User: Which surface of the pyocin activator protein PrtN, from Burkholderiales, does this 73-residue minibinder cover?

Target: MITSLALMSIYGAPAVPLERICEEYLGLSRNEAMRKAAVGELPLPVFRLAKSQKAPYLVSLDDLAKLIDDARVNAEETWKRCQV

Starting binder: SERELIERLAREIYEIYARRFLRGRAPFDFAEAWEEVKRREPGLTSYNALRAVLEAYELWEALAEEEERRRSQ

Predicted structure:
């Protein structure tokens, strides 16, 4: 999907720290996002590249793109149902 | 409305890259387009800026394909 290509171009990487996208895409403060990441309550997978508690949680831009694309499809379906 | 704003931005961005393509075959640049959308509408969420960029790209891609087909005849 072109969405992941666009995101990777925009952010310059295949994955980004959760804190970079949590507010604008997930509506979560940095603190809320970190808490939810620790207990698996985020709407997409996160991961760390190291075992250190200082290592940031990362989000794959493929996964973010999938979340965005799925949300767009659901919104379009809702809009179509309201047209009758 | 939000949809009308996104459509307007997408057209504005499309026109920039369409002109560049027709004059000199310049490619579409997602990062530059995204920054331009944010510049024009600084209160727009990153998600809605992305929507505008993606829509502009789809318009640009259709133009680029049509132009390449015409020139290869």
């Amino acid at each position: 999907m072109i969405t992941s290509l666009a995101l990777m171009s925009i952010y310059g990487a295949p994955a980004v720290p959760l804190e970079r996208i949590c507010e604008e895409y997930l509506g979560l403060s940095r603190n809320e996002a970190m808490r939810k990441a620790a207990v698996g309550e985020l709407p997409l997978p996160v991961f760390r590249l190291a075992k250190s508690q200082k290592a940031p949680y990362l989000v794959s831009l493929d996964d973010l793109a999938k979340l965005i694309d799925d949300a767009r499809v659901n919104a379009e379906e809702t809009w179509k149902r309201c047209q009758v | 409305s939000e949809r009308e704003l996104i459509e307007r931005l997408a057209r504005e961005i499309y026109e920039i890259y369409a002109r560049r393509f027709l004059r000199g075959r310049a490619p579409f640049d997602f990062a530059e387009a995204w920054e331009e959308v944010k510049r024009r509408e600084p209160g727009l969420t990153s998600y809605n800026a992305l929507r505008a960029v993606l829509e502009a790209y789809e318009l640009w891609e259709a133009l680029a394909e049509e132009e390449e087909r015409r020139r290869s005849q």

Advisor: It covers a largely nonpolar, helical surface that includes the target's Ile2, Thr3, Ala6, Leu7 and Ile10, along with Glu24, Tyr25 and Ile68. All structures and binding effects discussed here are computed, and none is measured. Each candidate is made from the best design so far, called the template, and compared with it.

User: What happens with W34F, E41H and A62R together?

Advisor: The modelled interface improves, and this candidate becomes the template. In the binder's second helix, Phe34 rests against the target's Ile10, as the larger tryptophan does. Positions 41, in a loop, and 62, in the third helix, have no lasting target contact before or after. Elsewhere, the binder's Lys38 gains a salt bridge to the target's Glu24. That may contribute, but no single mutation can take the credit.

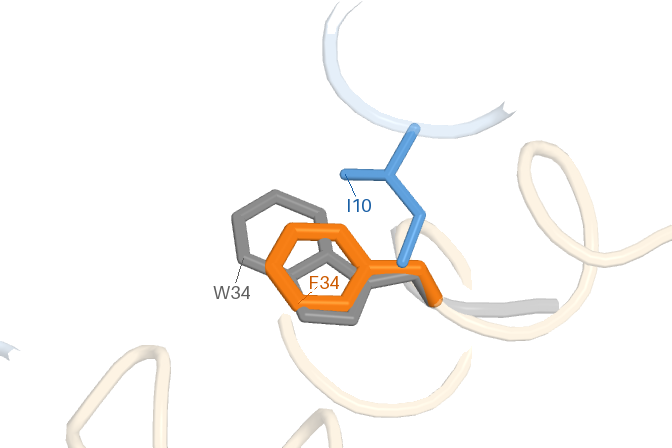
W34F is shown beside the target's Ile10, with the old side chain gray, the new one orange and the target residue blue. These views use one predicted model apiece and draw its polar contacts as dashes; the text counts only contacts that most of the models share.

User: How does Y57S fare?

Advisor: It is predicted to bind worse, so the template keeps Tyr57. This third-helix ring lies against the target's Ile2, and serine loses that contact, probably because it is too short to cover the nonpolar side chain.

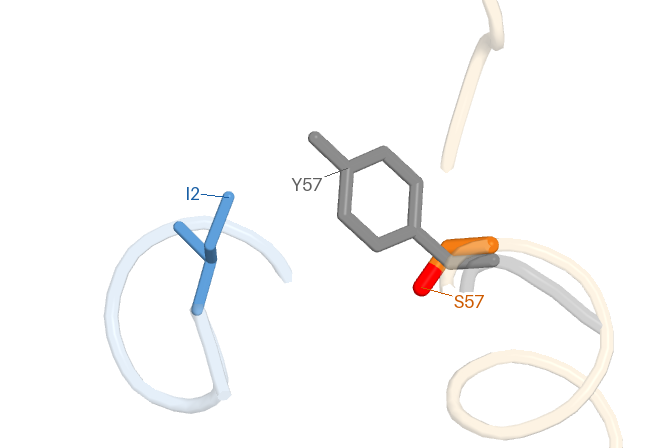
Y57S is shown with the target's Ile2.

User: What about L54H?

Advisor: The calculation strongly disfavors it. The binder's Leu54, in the third helix, sits against the target's Thr3, whereas the histidine variant has no reliable bound arrangement. A polar ring may be a poor substitute for a branched hydrocarbon here.

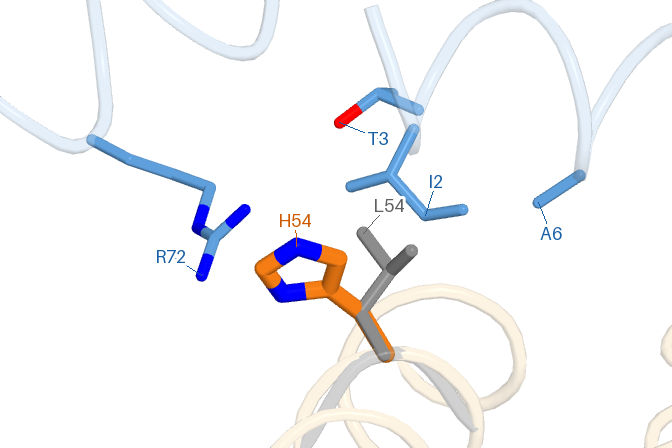
L54H is laid onto the template's pose, near the target's Ile2, Thr3, Ala6 and Arg72.

User: And F34Y, L54M and E58I in combination?

Advisor: They are predicted to impair binding severely. In the template, Phe34 meets the target's Ile10, Leu54 meets its Thr3, and Glu58 forms a salt bridge with its Arg72. The candidate adds a hydroxyl, substitutes a more flexible chain and removes a charge. It cannot be placed confidently on the target, and the effects cannot be separated.

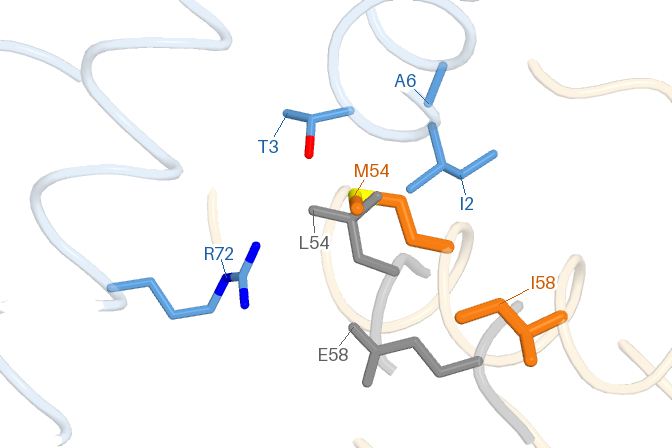
L54M and E58I appear with the target's Ile2, Thr3, Ala6 and Arg72.

User: What does E2M do?

Advisor: It is favored by the calculation and joins the template. Neither glutamate nor methionine at this first-helix position keeps a contact with the target, so the contacts do not explain the gain.

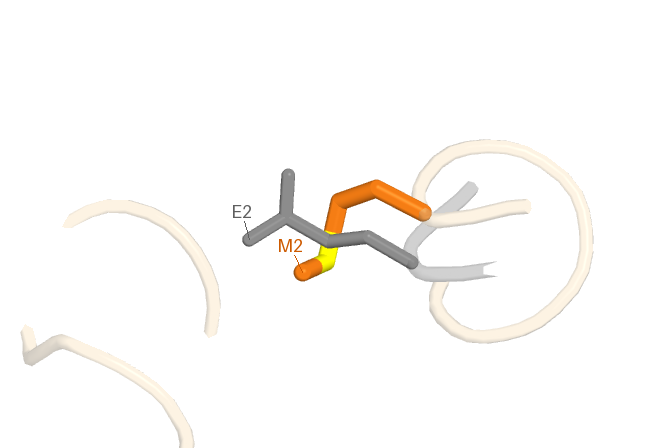
E2M is shown with no target residue close enough to draw.

User: How does L54W compare?

Advisor: This candidate is predicted to bind far worse. Leucine fits against the target's Thr3, but with tryptophan no dependable pose emerges. The indole may be too bulky, which suggests that hydrophobic character alone is not enough at this position.

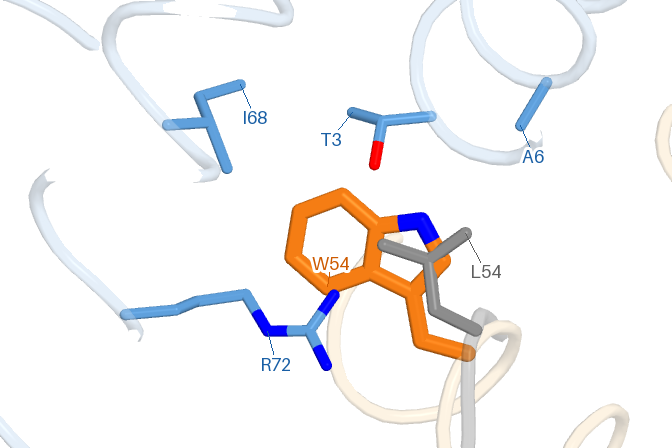
L54W appears with the target's Thr3, Ala6, Ile68 and Arg72.

User: What comes of S46P, Y47A and S72G?

Advisor: The modelled interface deteriorates sharply, leaving the binder's placement uncertain. In the template's third helix, Ser46 hydrogen-bonds to the target's Glu24, including through backbone, and nestles against Glu24 and Tyr25. The binder's Tyr47 lies against the target's Tyr25 and Ile68, while binder Ser72 has no persistent partner. Proline lacks both a hydroxyl and a backbone NH, and alanine lacks the ring, so either could do damage, though neither is isolated here.

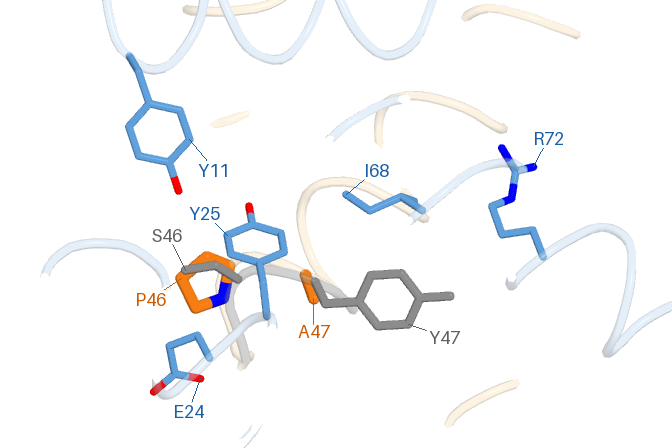
S46P and Y47A are shown with the target's Tyr11, Glu24, Tyr25, Ile68 and Arg72.

User: What is the effect of F30V?

Advisor: It is predicted to impair binding greatly. Phe30, in the binder's second helix, covers the target's Ile2 and Ala6. Valine keeps Ala6 and picks up Ile10 but loses Ile2. The broad ring probably spans this nonpolar patch in a way that a short, branched chain cannot.

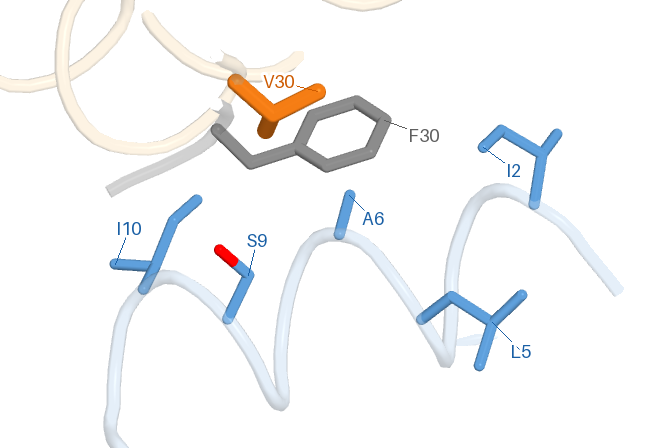
F30V appears with the target's Ile2, Leu5, Ala6, Ser9 and Ile10.

User: And E58D?

Advisor: Predicted binding is about the same, and the template keeps Glu58. Glutamate reaches from the third helix to pair with the target's Arg72, while the shorter aspartate holds no regular contact. That salt bridge therefore seems to contribute little, at least when the negative charge remains.

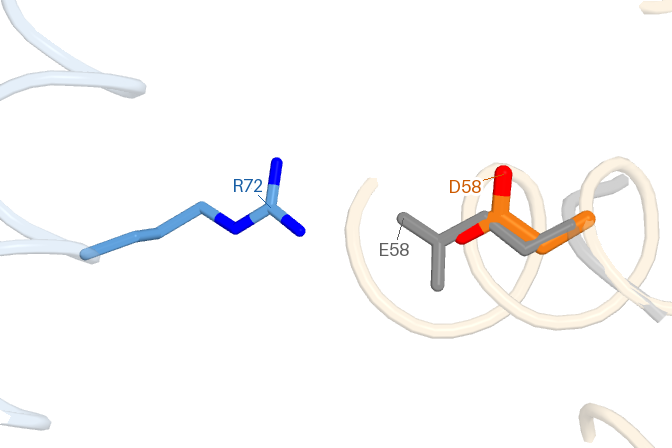
E58D is shown with the target's Arg72.

User: How does the candidate with L50E do?

Advisor: It is heavily disfavored by the calculation. Leu50, in the binder's third helix, presses against the target's Leu7, and the glutamate variant yields no trustworthy pose. A likely reason is the cost of stripping water from a carboxylate to place it against a hydrocarbon surface.

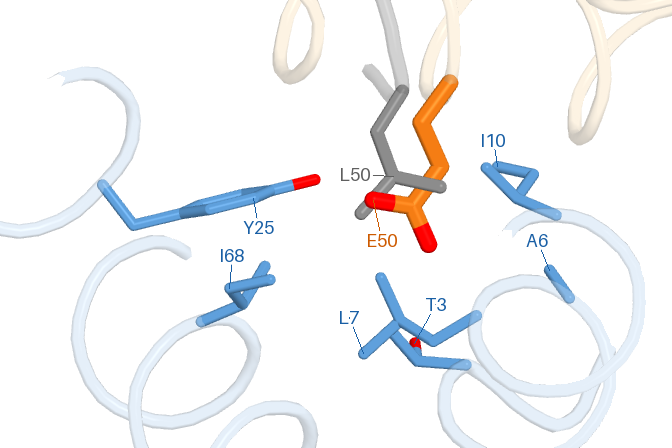
L50E appears among the target's Thr3, Ala6, Leu7, Ile10, Tyr25 and Ile68.

User: What about L54D?

Advisor: The modelled interface deteriorates badly. The template's leucine contacts the target's Thr3, but with aspartate the binder's position is unresolved. Short and charged, aspartate probably cannot supply the nonpolar surface that leucine offers.

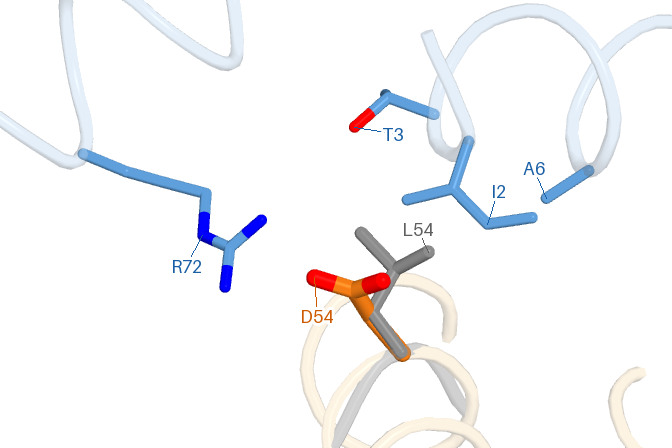
L54D is overlaid on the template's pose, with the target's Ile2, Thr3, Ala6 and Arg72.

User: What happens with R51L?

Advisor: It is predicted to improve binding and is carried into the template. Arg51, in the binder's third helix, has no stable target contact, whereas Leu51 leans against the target's Arg72. Leucine may suit the hydrocarbon stretch of that arginine, and removing a positive charge nearby may also ease repulsion.

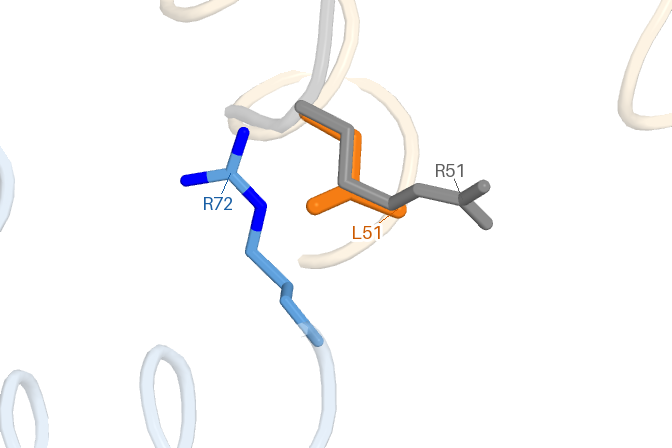
R51L is shown beside the target's Arg72.

User: How do Y47A, L50F and E58I behave together?

Advisor: The combination is predicted to bind much worse, with no convincing bound arrangement. Alanine removes the ring that meets the target's Tyr25 and Ile68, phenylalanine adds bulk where leucine meets its Leu7, and isoleucine cannot form the salt bridge to its Arg72. Since E58D loses that bridge with little effect, the first two mutations are likelier causes, but this is an inference.

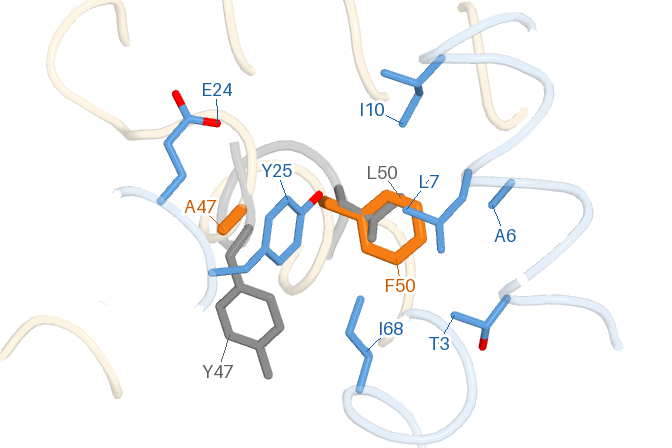
L50F and Y47A appear with target residues including Leu7, Ile10, Tyr25 and Ile68.

User: What does S46M do?

Advisor: The calculation disfavors it by a wide margin. Methionine keeps the backbone hydrogen bond to the target's Glu24, still touches Glu24 and Tyr25, and also reaches the target's Tyr11. However, serine's additional hydrogen bond to Glu24 disappears, as does the salt bridge from the binder's Lys38. The extra packing apparently cannot repay the lost polar interactions.

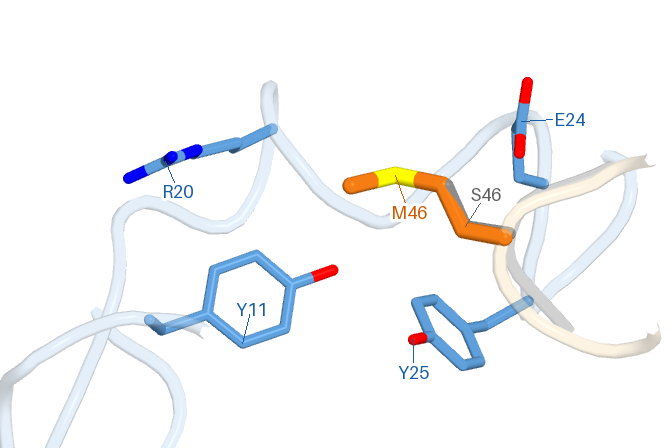
S46M is shown with the target's Tyr11, Arg20, Glu24 and Tyr25.

User: And L22E?

Advisor: The modelled interface is essentially unchanged, and the template retains Leu22. Neither side chain at this first-helix position engages the target consistently, which may be why a new charge is tolerated.

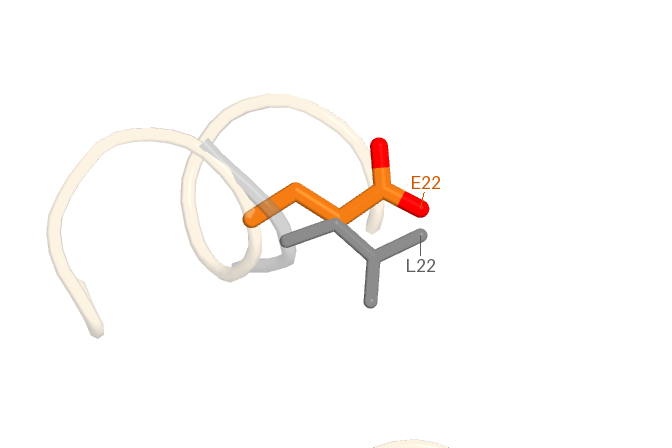
L22E is shown with no target residue near enough to include.

User: How does L54Y fare?

Advisor: It is predicted to impair binding drastically. Where leucine settles against the target's Thr3, tyrosine leaves the complex without a reliable pose. Taken with histidine, tryptophan and aspartate, this suggests that the site depends on both leucine's shape and its nonpolar character.

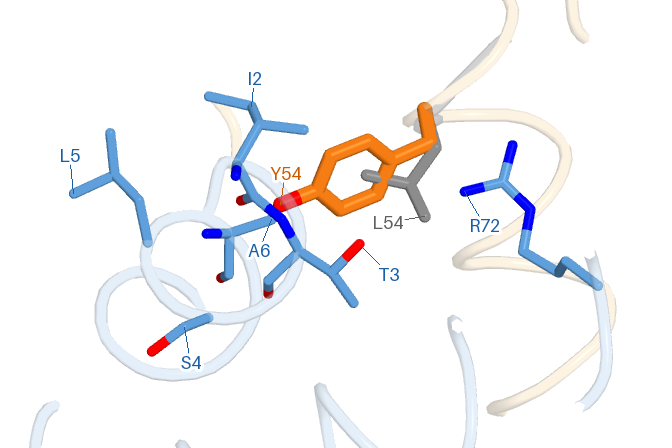
L54Y is laid onto the template's pose, beside target residues including Ile2, Thr3, Ala6 and Arg72.

User: Which design is best overall?

Advisor: It is the template carrying E2M, W34F, E41H, R51L and A62R. It is predicted to bind far better than the starting binder, and its interface is modelled with confidence.

Its sequence is: SMRELIERLAREIYEIYARRFLRGRAPFDFAEAFEEVKRRHPGLTSYNALLAVLEAYELWERLAEEEERRRSQ

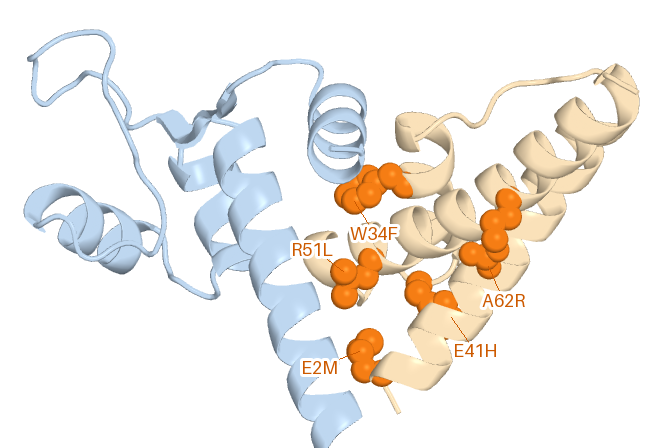
The whole final complex is shown with the target pale blue, the binder pale orange and the side chains that differ from the start as orange spheres.

User: What does this target want from a binder?

Advisor: The predictions favor closely fitted nonpolar side chains on the binder's second and third helices. Aromatic rings at binder positions 30 and 57 cover the target's Ile2, and leucines at 50, 51 and 54 meet its Leu7, Arg72 and Thr3, respectively. The binder's Phe34 against the target's Ile10, and its Tyr47 against the target's Tyr25 and Ile68, complete that surface, although neither position is varied alone.

Around the target's Glu24, the predictions favor polar partners: a small hydrogen-bonding serine at binder position 46 and a salt bridge from Lys38. The bridge from the binder's Glu58 seems less important, since aspartate does about as well.

They argue against shrinking the binder's Phe30 or Tyr57, putting an acid at position 50 or 54, putting a ring at 54, or replacing Ser46 with a long nonpolar chain.